Engineer: The target is an ester cyclase from Geodermatophilaceae.

Target sequence: MTPEENVAAVRRLVDTCVNAHRADLLDDHVNADVRVHAATPGDSPETVGIEELRAAFRGLRTVLGDLHVTVDDVVAAGDRVVVRWTATGVHTGELAGVPATGRPVRWGGTDVYRLDDGRIAEWWRNDDQAGLLAQLTAVAPA

Starting minibinder: MSEMERLIEILEAMAQQLKKRREELREAAKKGDEGAEKLKEVEAQLEFLRFFFPGLLRALERRERQ

The two are predicted to dock like this:
Amino acid sequence: MTPEENVAAVRRLVDTCVNAHRADLLDDHVNADVRVHAATPGDSPETVGIEELRAAFRGLRTVLGDLHVTVDDVVAAGDRVVVRWTATGVHTGELAGVPATGRPVRWGGTDVYRLDDGRIAEWWRNDDQAGLLAQLTAVAPA
Amino acid sequence: MSEMERLIEILEAMAQQLKKRREELREAAKKGDEGAEKLKEVEAQLEFLRFFFPGLLRALERRERQ
């Protein structure tokens, strides 16, 4: 697969599974044994296998509505694709006793994907976790 | 306390509350009590924390070992 074909594969994942809310189609886009990592180098993957990734998407929909990811930049070389992105959503679900606020949330990050024959085999996530958590737990101004 | 430390403490409290609630609902299910849909909601919230805050959760683990 060319770097250009690998970019198209990552864009299809974002467009379909994330932006069109079709995580039921993940098996068209990722390997069954996909590995997804937190940002810290050398760590064990946080998500192993497509079913754990589906569970992550279910968790997302429980807390955030209207999720949309914009691909801001893409760089590809070999079997790697690097994406800089911005996400928007709405805090529509309760989280650990914190009621939904209805407020918009916005955060971003940079992910590295490893492609294997047109499917994502490995994925390193580097997003603004502290920024997202702060937005979800902020007390509204009086 | 730093903003990062505050966020880690909030996340710790959230995870502890959800894990406690999950166990309560699992015990109720074993006794035939209702709660299957609520258990699914709690498990989904734990998956949200795991997937979206892994770096903060790892920072909490490091703090706990000190």

Analyst: All structures and effects here come from computation, and none has been measured experimentally.

Engineer: What happens in the first trial, with I10F, E24R, F51D and F52T in the binder?

Analyst: A large predicted loss, with no reliable pose. In the starting design, binder F51 lies against target L53, A56 and R125, and F52 against target L60 and L132. Stripping both rings from this largely nonpolar surface may be costly, but the four replacements cannot be separated.

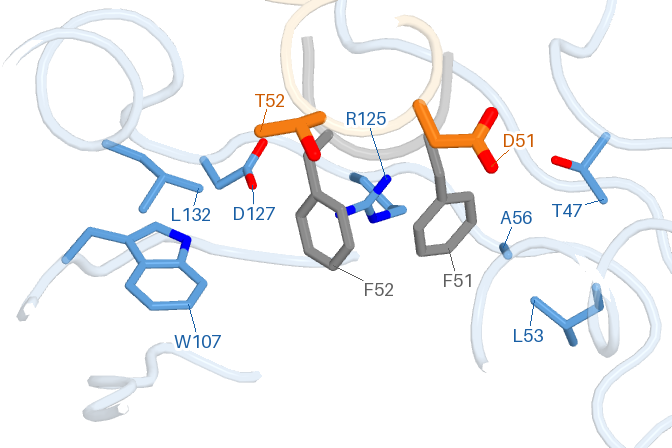
F52T and F51D are overlaid on the earlier pose near target L53, A56, R125 and L132, with old side chains gray, new ones orange and target residues blue. Here and below, any dashes link polar atoms that lie close in one sampled model; the text goes by what most predictions agree on, which may be fewer bonds.

Engineer: And F52T alone?

Analyst: It is computed to be favorable and becomes the template, the design that subsequent trials build on. Threonine keeps target L132 and gives up L60, while neighboring binder F51 gains target E46, F57 and L60. The smaller side chain may let that ring settle better.

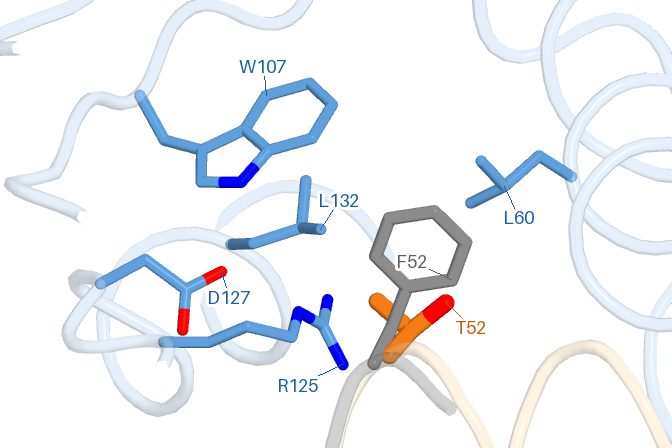
F52T is shown with target L60, R125 and L132.

Engineer: What about A44G, in helix 2?

Analyst: It is inferior by the score. Alanine's methyl group rests on target T62, whereas glycine only grazes target G59. Losing that packing, along with alanine's preference for helices, probably outweighs new polar contacts elsewhere.

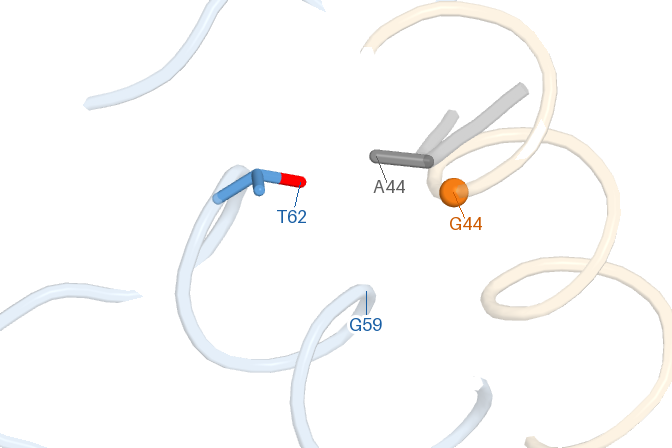
A44G is shown with target G59 and T62.

Engineer: How do M4R, Q17I, E41S and E47D fare together?

Analyst: They bring a predicted gain, and all four enter the template. Binder I17 still touches target A96, D47 only brushes target A55, and R4 and S41 make no lasting contact. Binder R50 trades hydrogen bonds to target E46 and T47 for a salt bridge with target E52, and F51 shifts onto target T47 and E52. No single replacement can take the credit.

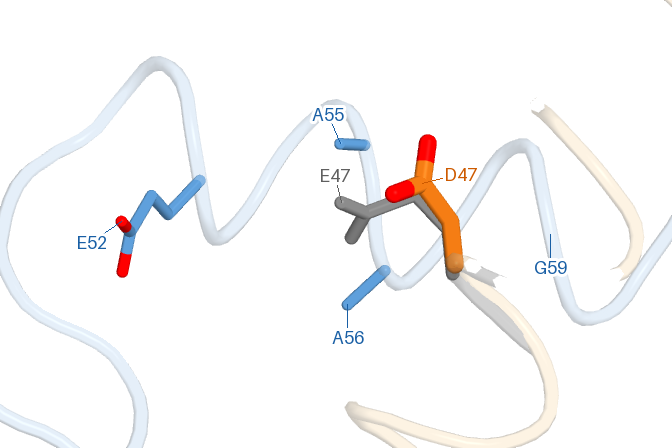
E47D is shown with target E52, A55 and A56.

Engineer: Next, L11V, Q45R, D47L and F51R?

Analyst: The set is computed to be strongly unfavorable, and no dependable pose emerges. In the template, binder Q45 lies against target L95 and hydrogen-bonds to the backbone of target A96. Arginine might disturb that fit or suit the F51 site poorly, though neither effect is isolated.

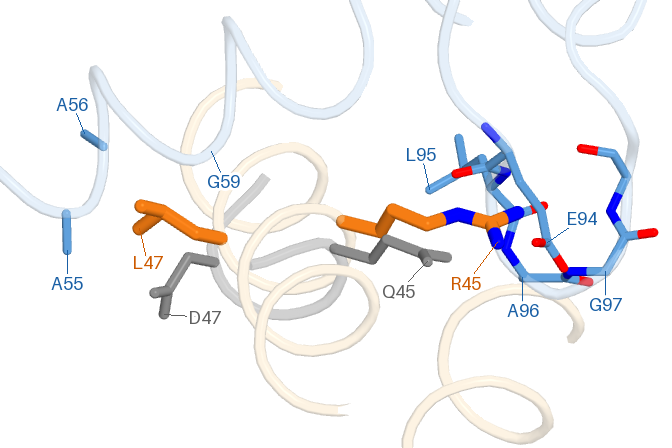
Q45R and D47L are overlaid on the earlier pose near target A55, L95 and A96.

Engineer: What do I10S, F48M, L49M and P54W do?

Analyst: They give a large predicted loss. Binder F48 fills a hydrophobic patch of target G59, L60, V63, L64, L95 and L136, and methionine no longer reaches V63, L64 or L136. Binder M49 retains target L95, W54 loses target Q129, and S10 makes no steady contact. Thinner coverage of the patch is one plausible cause.

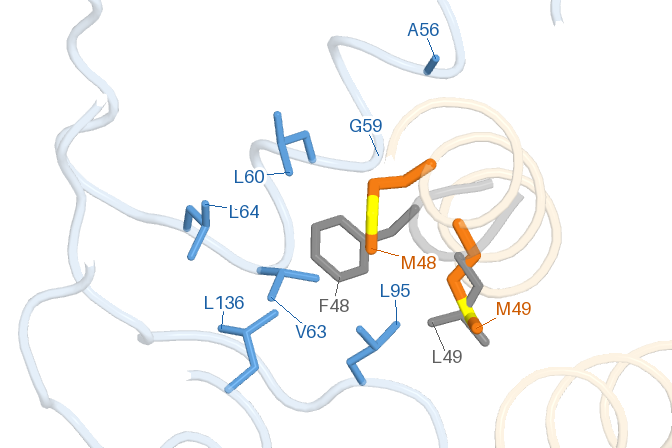
F48M and L49M are shown with target L60, V63, L95 and L136.

Engineer: What about reversing a charge with R50E?

Analyst: The variant is far inferior by the score and has no reliable pose. Binder R50 pairs with target E52, and target E46 is nearby. A glutamate would presumably turn that attraction into repulsion.

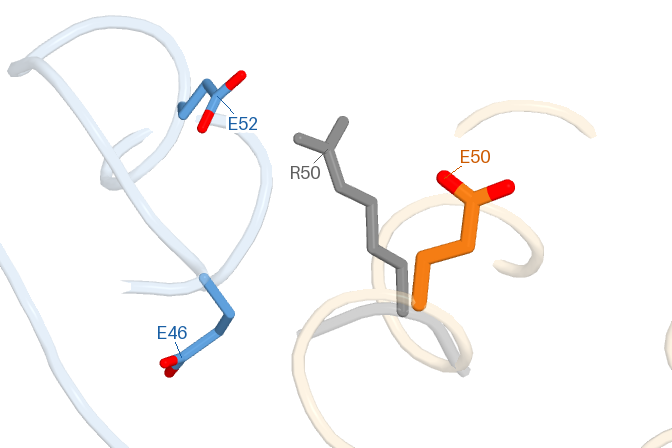
R50E is overlaid on the earlier pose near target E46 and E52.

Engineer: And L7M, in helix 1?

Analyst: That brings a large predicted loss. Leucine sits against target A130, L133 and A134; methionine loses A134, and binder F51 moves off target T47, E52 and A55. Leucine's branched shape may fit better, but the contacts hardly explain so large an effect.

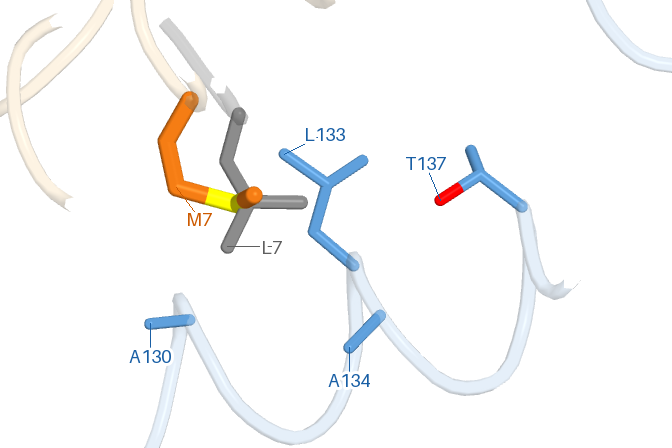
L7M is shown with target A130, L133 and A134.

Engineer: How does T52M compare with the template?

Analyst: It is computed to be unfavorable. Binder T52 contributes a backbone hydrogen bond to target R125. Methionine instead reaches target L60, W107 and L132, while binder F51 shifts and the R50 salt bridge disappears. As with the original phenylalanine, bulk here seems to compromise the neighbors' fit.

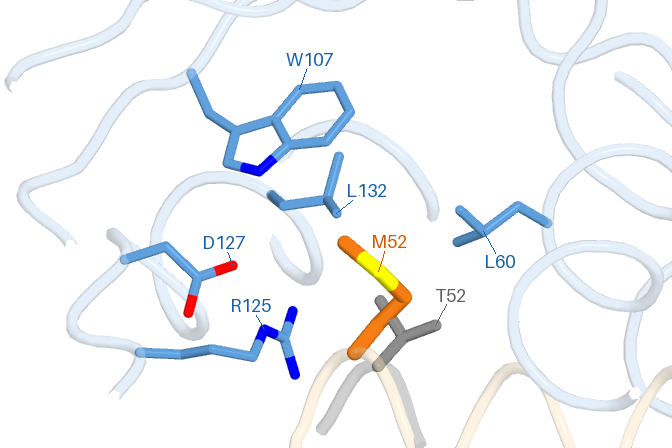
T52M is shown with target L60, W107, R125 and L132.

Engineer: What does F48Q do?

Analyst: The predicted loss is large, leaving no credible pose. A polar amide replaces the ring covering target L60, V63, L64, L95 and L136. This replacement stands alone, so it supports reading binder F48 as a hydrophobic anchor.

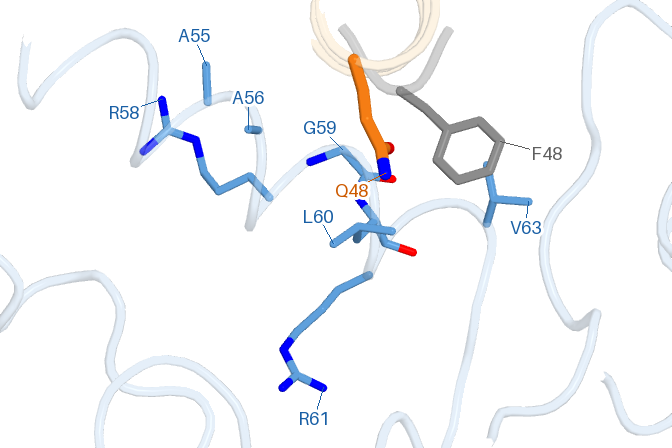
F48Q is overlaid on the earlier pose near target G59, L60 and V63.

Engineer: And R58K, in helix 3?

Analyst: It is essentially neutral by the score, so the template keeps arginine. Binder R58 hydrogen-bonds to the backbone of target S44, while lysine just skims target E46. That bond appears dispensable, at least when the positive charge remains.

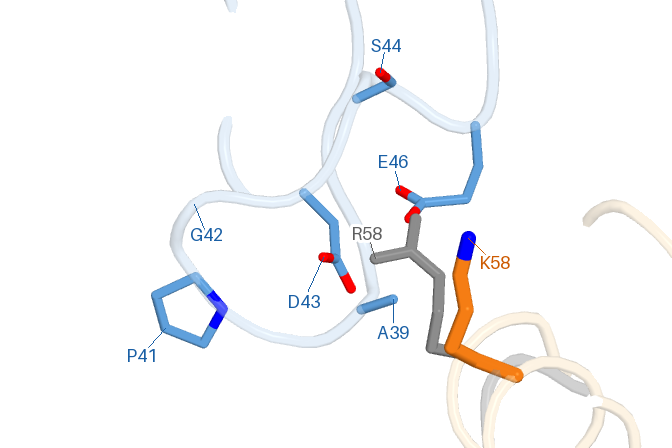
R58K is shown with target S44 and E46.

Engineer: What comes of L56A?

Analyst: It is computed to be highly unfavorable. Binder L56 leans on target A130 and L133, and alanine makes no lasting contact. Binder L7 also loses target A134, suggesting that the two leucines work together against this target helix.

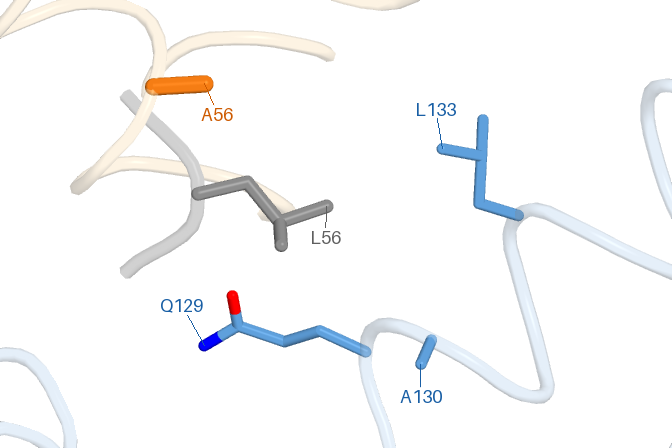
L56A is shown with target Q129, A130 and L133.

Engineer: What if L7M, A44G, T52N and L56M are combined?

Analyst: The combination is inferior by the score. Binder M7 loses target A134, G44 only grazes G59 and T62 on the target, and M56 merely brushes target Q129. Binder N52 touches target L132 but lacks the bond to target R125. The loss is smaller than with L7M alone, so the effects do not simply add up.

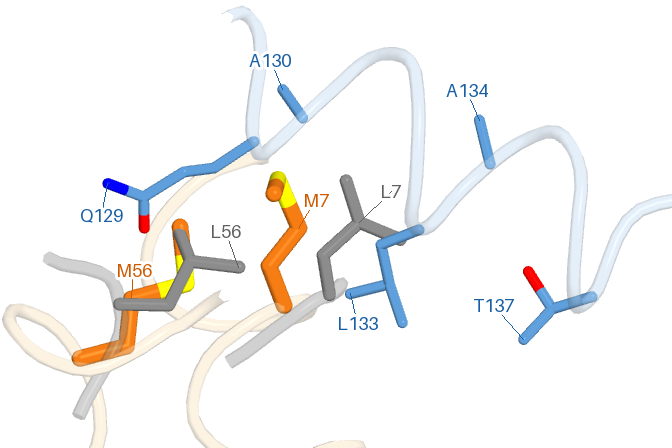
L7M and L56M are shown with target Q129, A130, L133 and A134.

Engineer: How about A44Y, F48H, T52Q and P54R?

Analyst: A large predicted loss, with the binder in a different pose. Binder H48 and Q52 now meet target W124, and Q52 also touches target V112 and hydrogen-bonds to target R80. Binder Y44 and R54 find no steady partner. Losing the F48 anchor may contribute to the move.

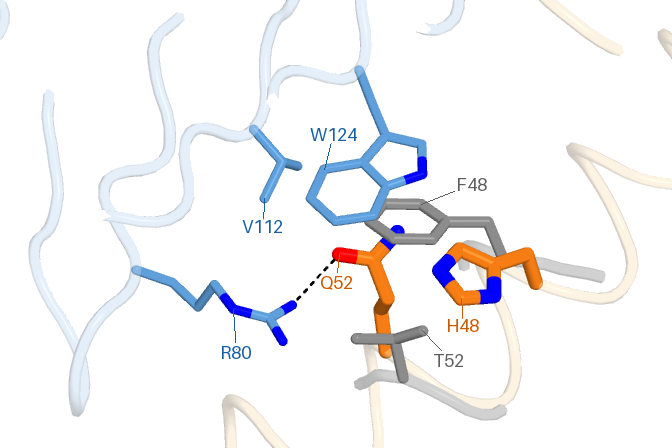
F48H and T52Q are shown near target R80, V112 and W124, with the old binder overlaid on the new pose.

Engineer: And F48Q, F51Q, T52V and R58D?

Analyst: This variant is far inferior by the score, with no dependable pose. Binder positions 48 and 51 both trade aromatic rings for polar amides. F48Q has this effect by itself, so little can be inferred about the other replacements.

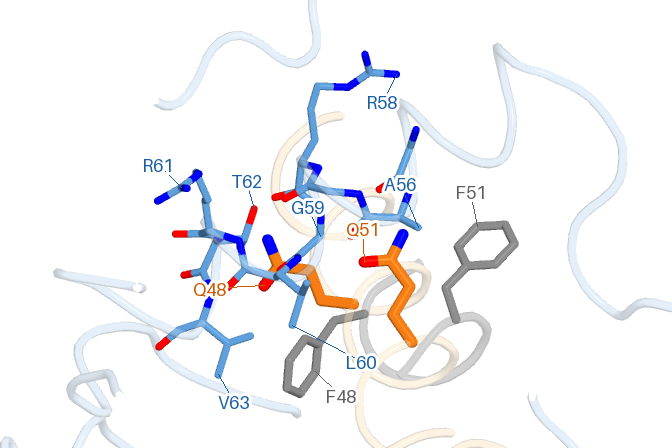
F48Q and F51Q are overlaid on the earlier pose near target A56, L60 and V63.

Engineer: What does P54R do on its own?

Analyst: It produces a predicted loss. Binder P54, at the start of helix 3, nestles against target A38, E46 and Q129. Arginine keeps only E46, and the binder's R50 salt bridge is lost. Proline's compact, rigid ring probably suits this turn better than a long side chain.

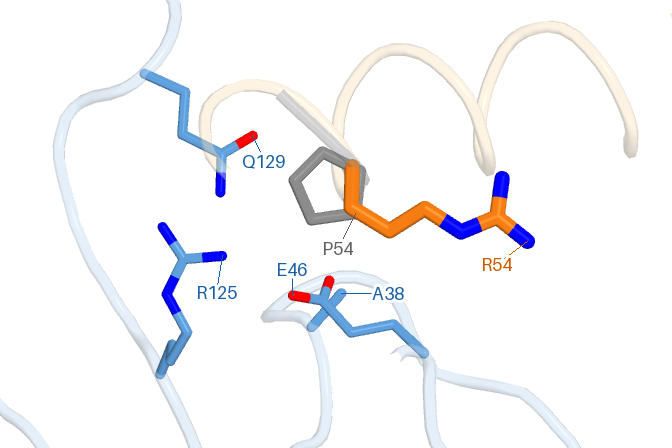
P54R is shown with target A38, E46 and Q129.

Engineer: Next, Q45L, F51R, P54E and L56A?

Analyst: They are computed to be strongly unfavorable and yield no reliable pose. Leucine cannot make the hydrogen bond from binder Q45 to target A96, and binder E54 could be repelled by target E46. L56A is already costly alone, so the other contributions are uncertain.

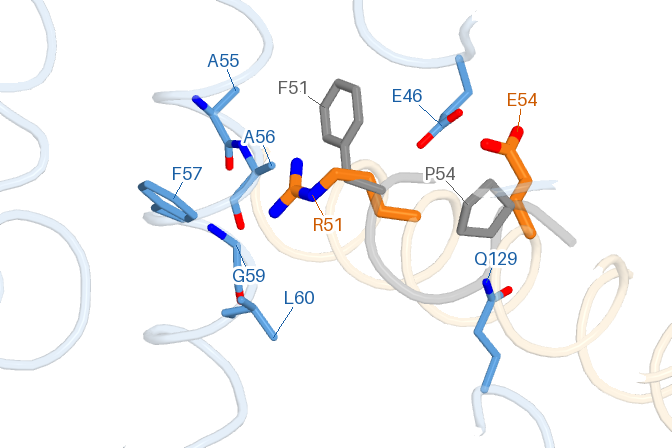
F51R and P54E are overlaid on the earlier pose near target E46, A56 and Q129.

Engineer: What about F51H?

Analyst: The predicted loss is large, and no credible pose forms. Binder F51 lies across target T47, E52, A55 and A56, with its backbone hydrogen-bonded to target R125. Histidine is aromatic but smaller and more polar, so this site seems to need a large nonpolar ring.

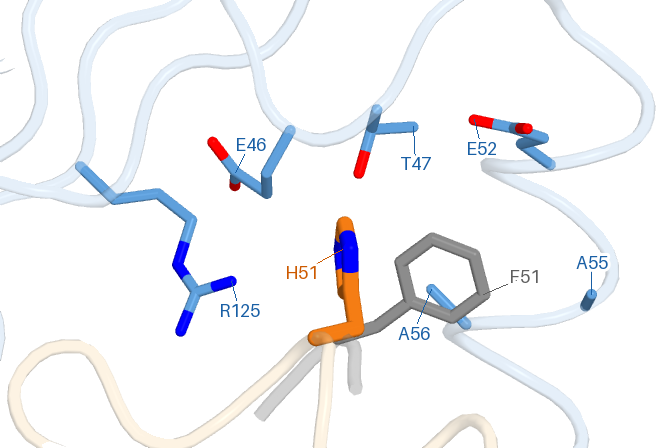
F51H is overlaid on the earlier pose near target T47, E52, A56 and R125.

Engineer: And L7S?

Analyst: It is inferior by the score. Serine loses target A134 and only brushes target A130 and L133, and the binder's R50 salt bridge disappears. Leucine again appears to fit best, though the contacts do not explain why serine costs less than methionine.

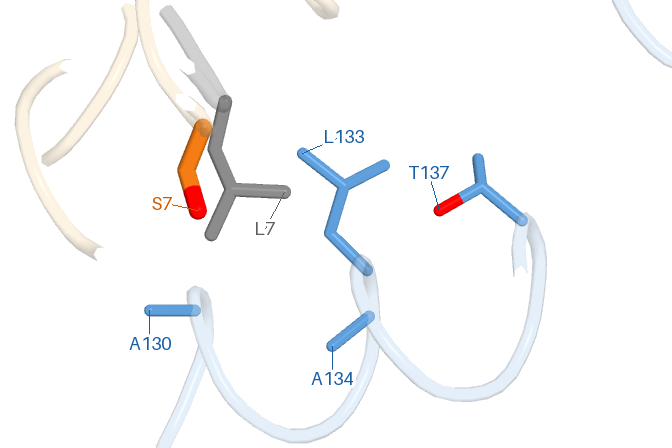
L7S is shown with target A130, L133 and A134.

Engineer: Which design is best overall?

Analyst: The template carrying F52T, M4R, Q17I, E41S and E47D. It is far superior to the starting design by the score, and its interface is predicted with confidence.

Final sequence: MSERERLIEILEAMAQILKKRREELREAAKKGDEGAEKLKSVEAQLDFLRFTFPGLLRALERRERQ

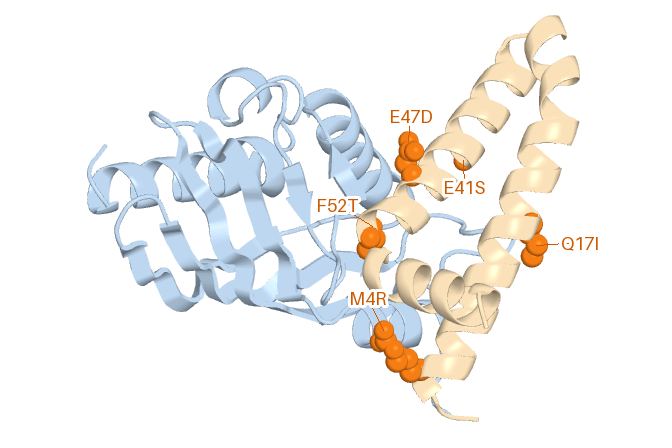
The final complex shows the target in pale blue and the binder in pale orange, with side chains that differ from the start as orange spheres.

Engineer: What does this target want from a binder?

Analyst: The predictions favor two phenylalanines on binder helix 2: F48 on the hydrophobic patch around target L60, V63, L95 and L136, and F51 beside target A55 and A56. They also favor leucines at binder 7 and 56 against target A130 and L133, and arginine at binder 50 opposite target E52. Compact residues suit the positions around these: alanine at binder 44, threonine at 52 and proline at 54. Binder M14, I17, L18, Q45 and L49 cover target L95 and A96, and F53 meets target L132 and L133, though none of these is tested alone. Binder 58 accepts arginine or lysine.

The predictions disfavor polar residues at binder 48 or 51, a negative charge at 50, glycine at 44, bulk at 52 or 54, and shortening either leucine. Even a conservative replacement such as L7M can bring a large predicted loss.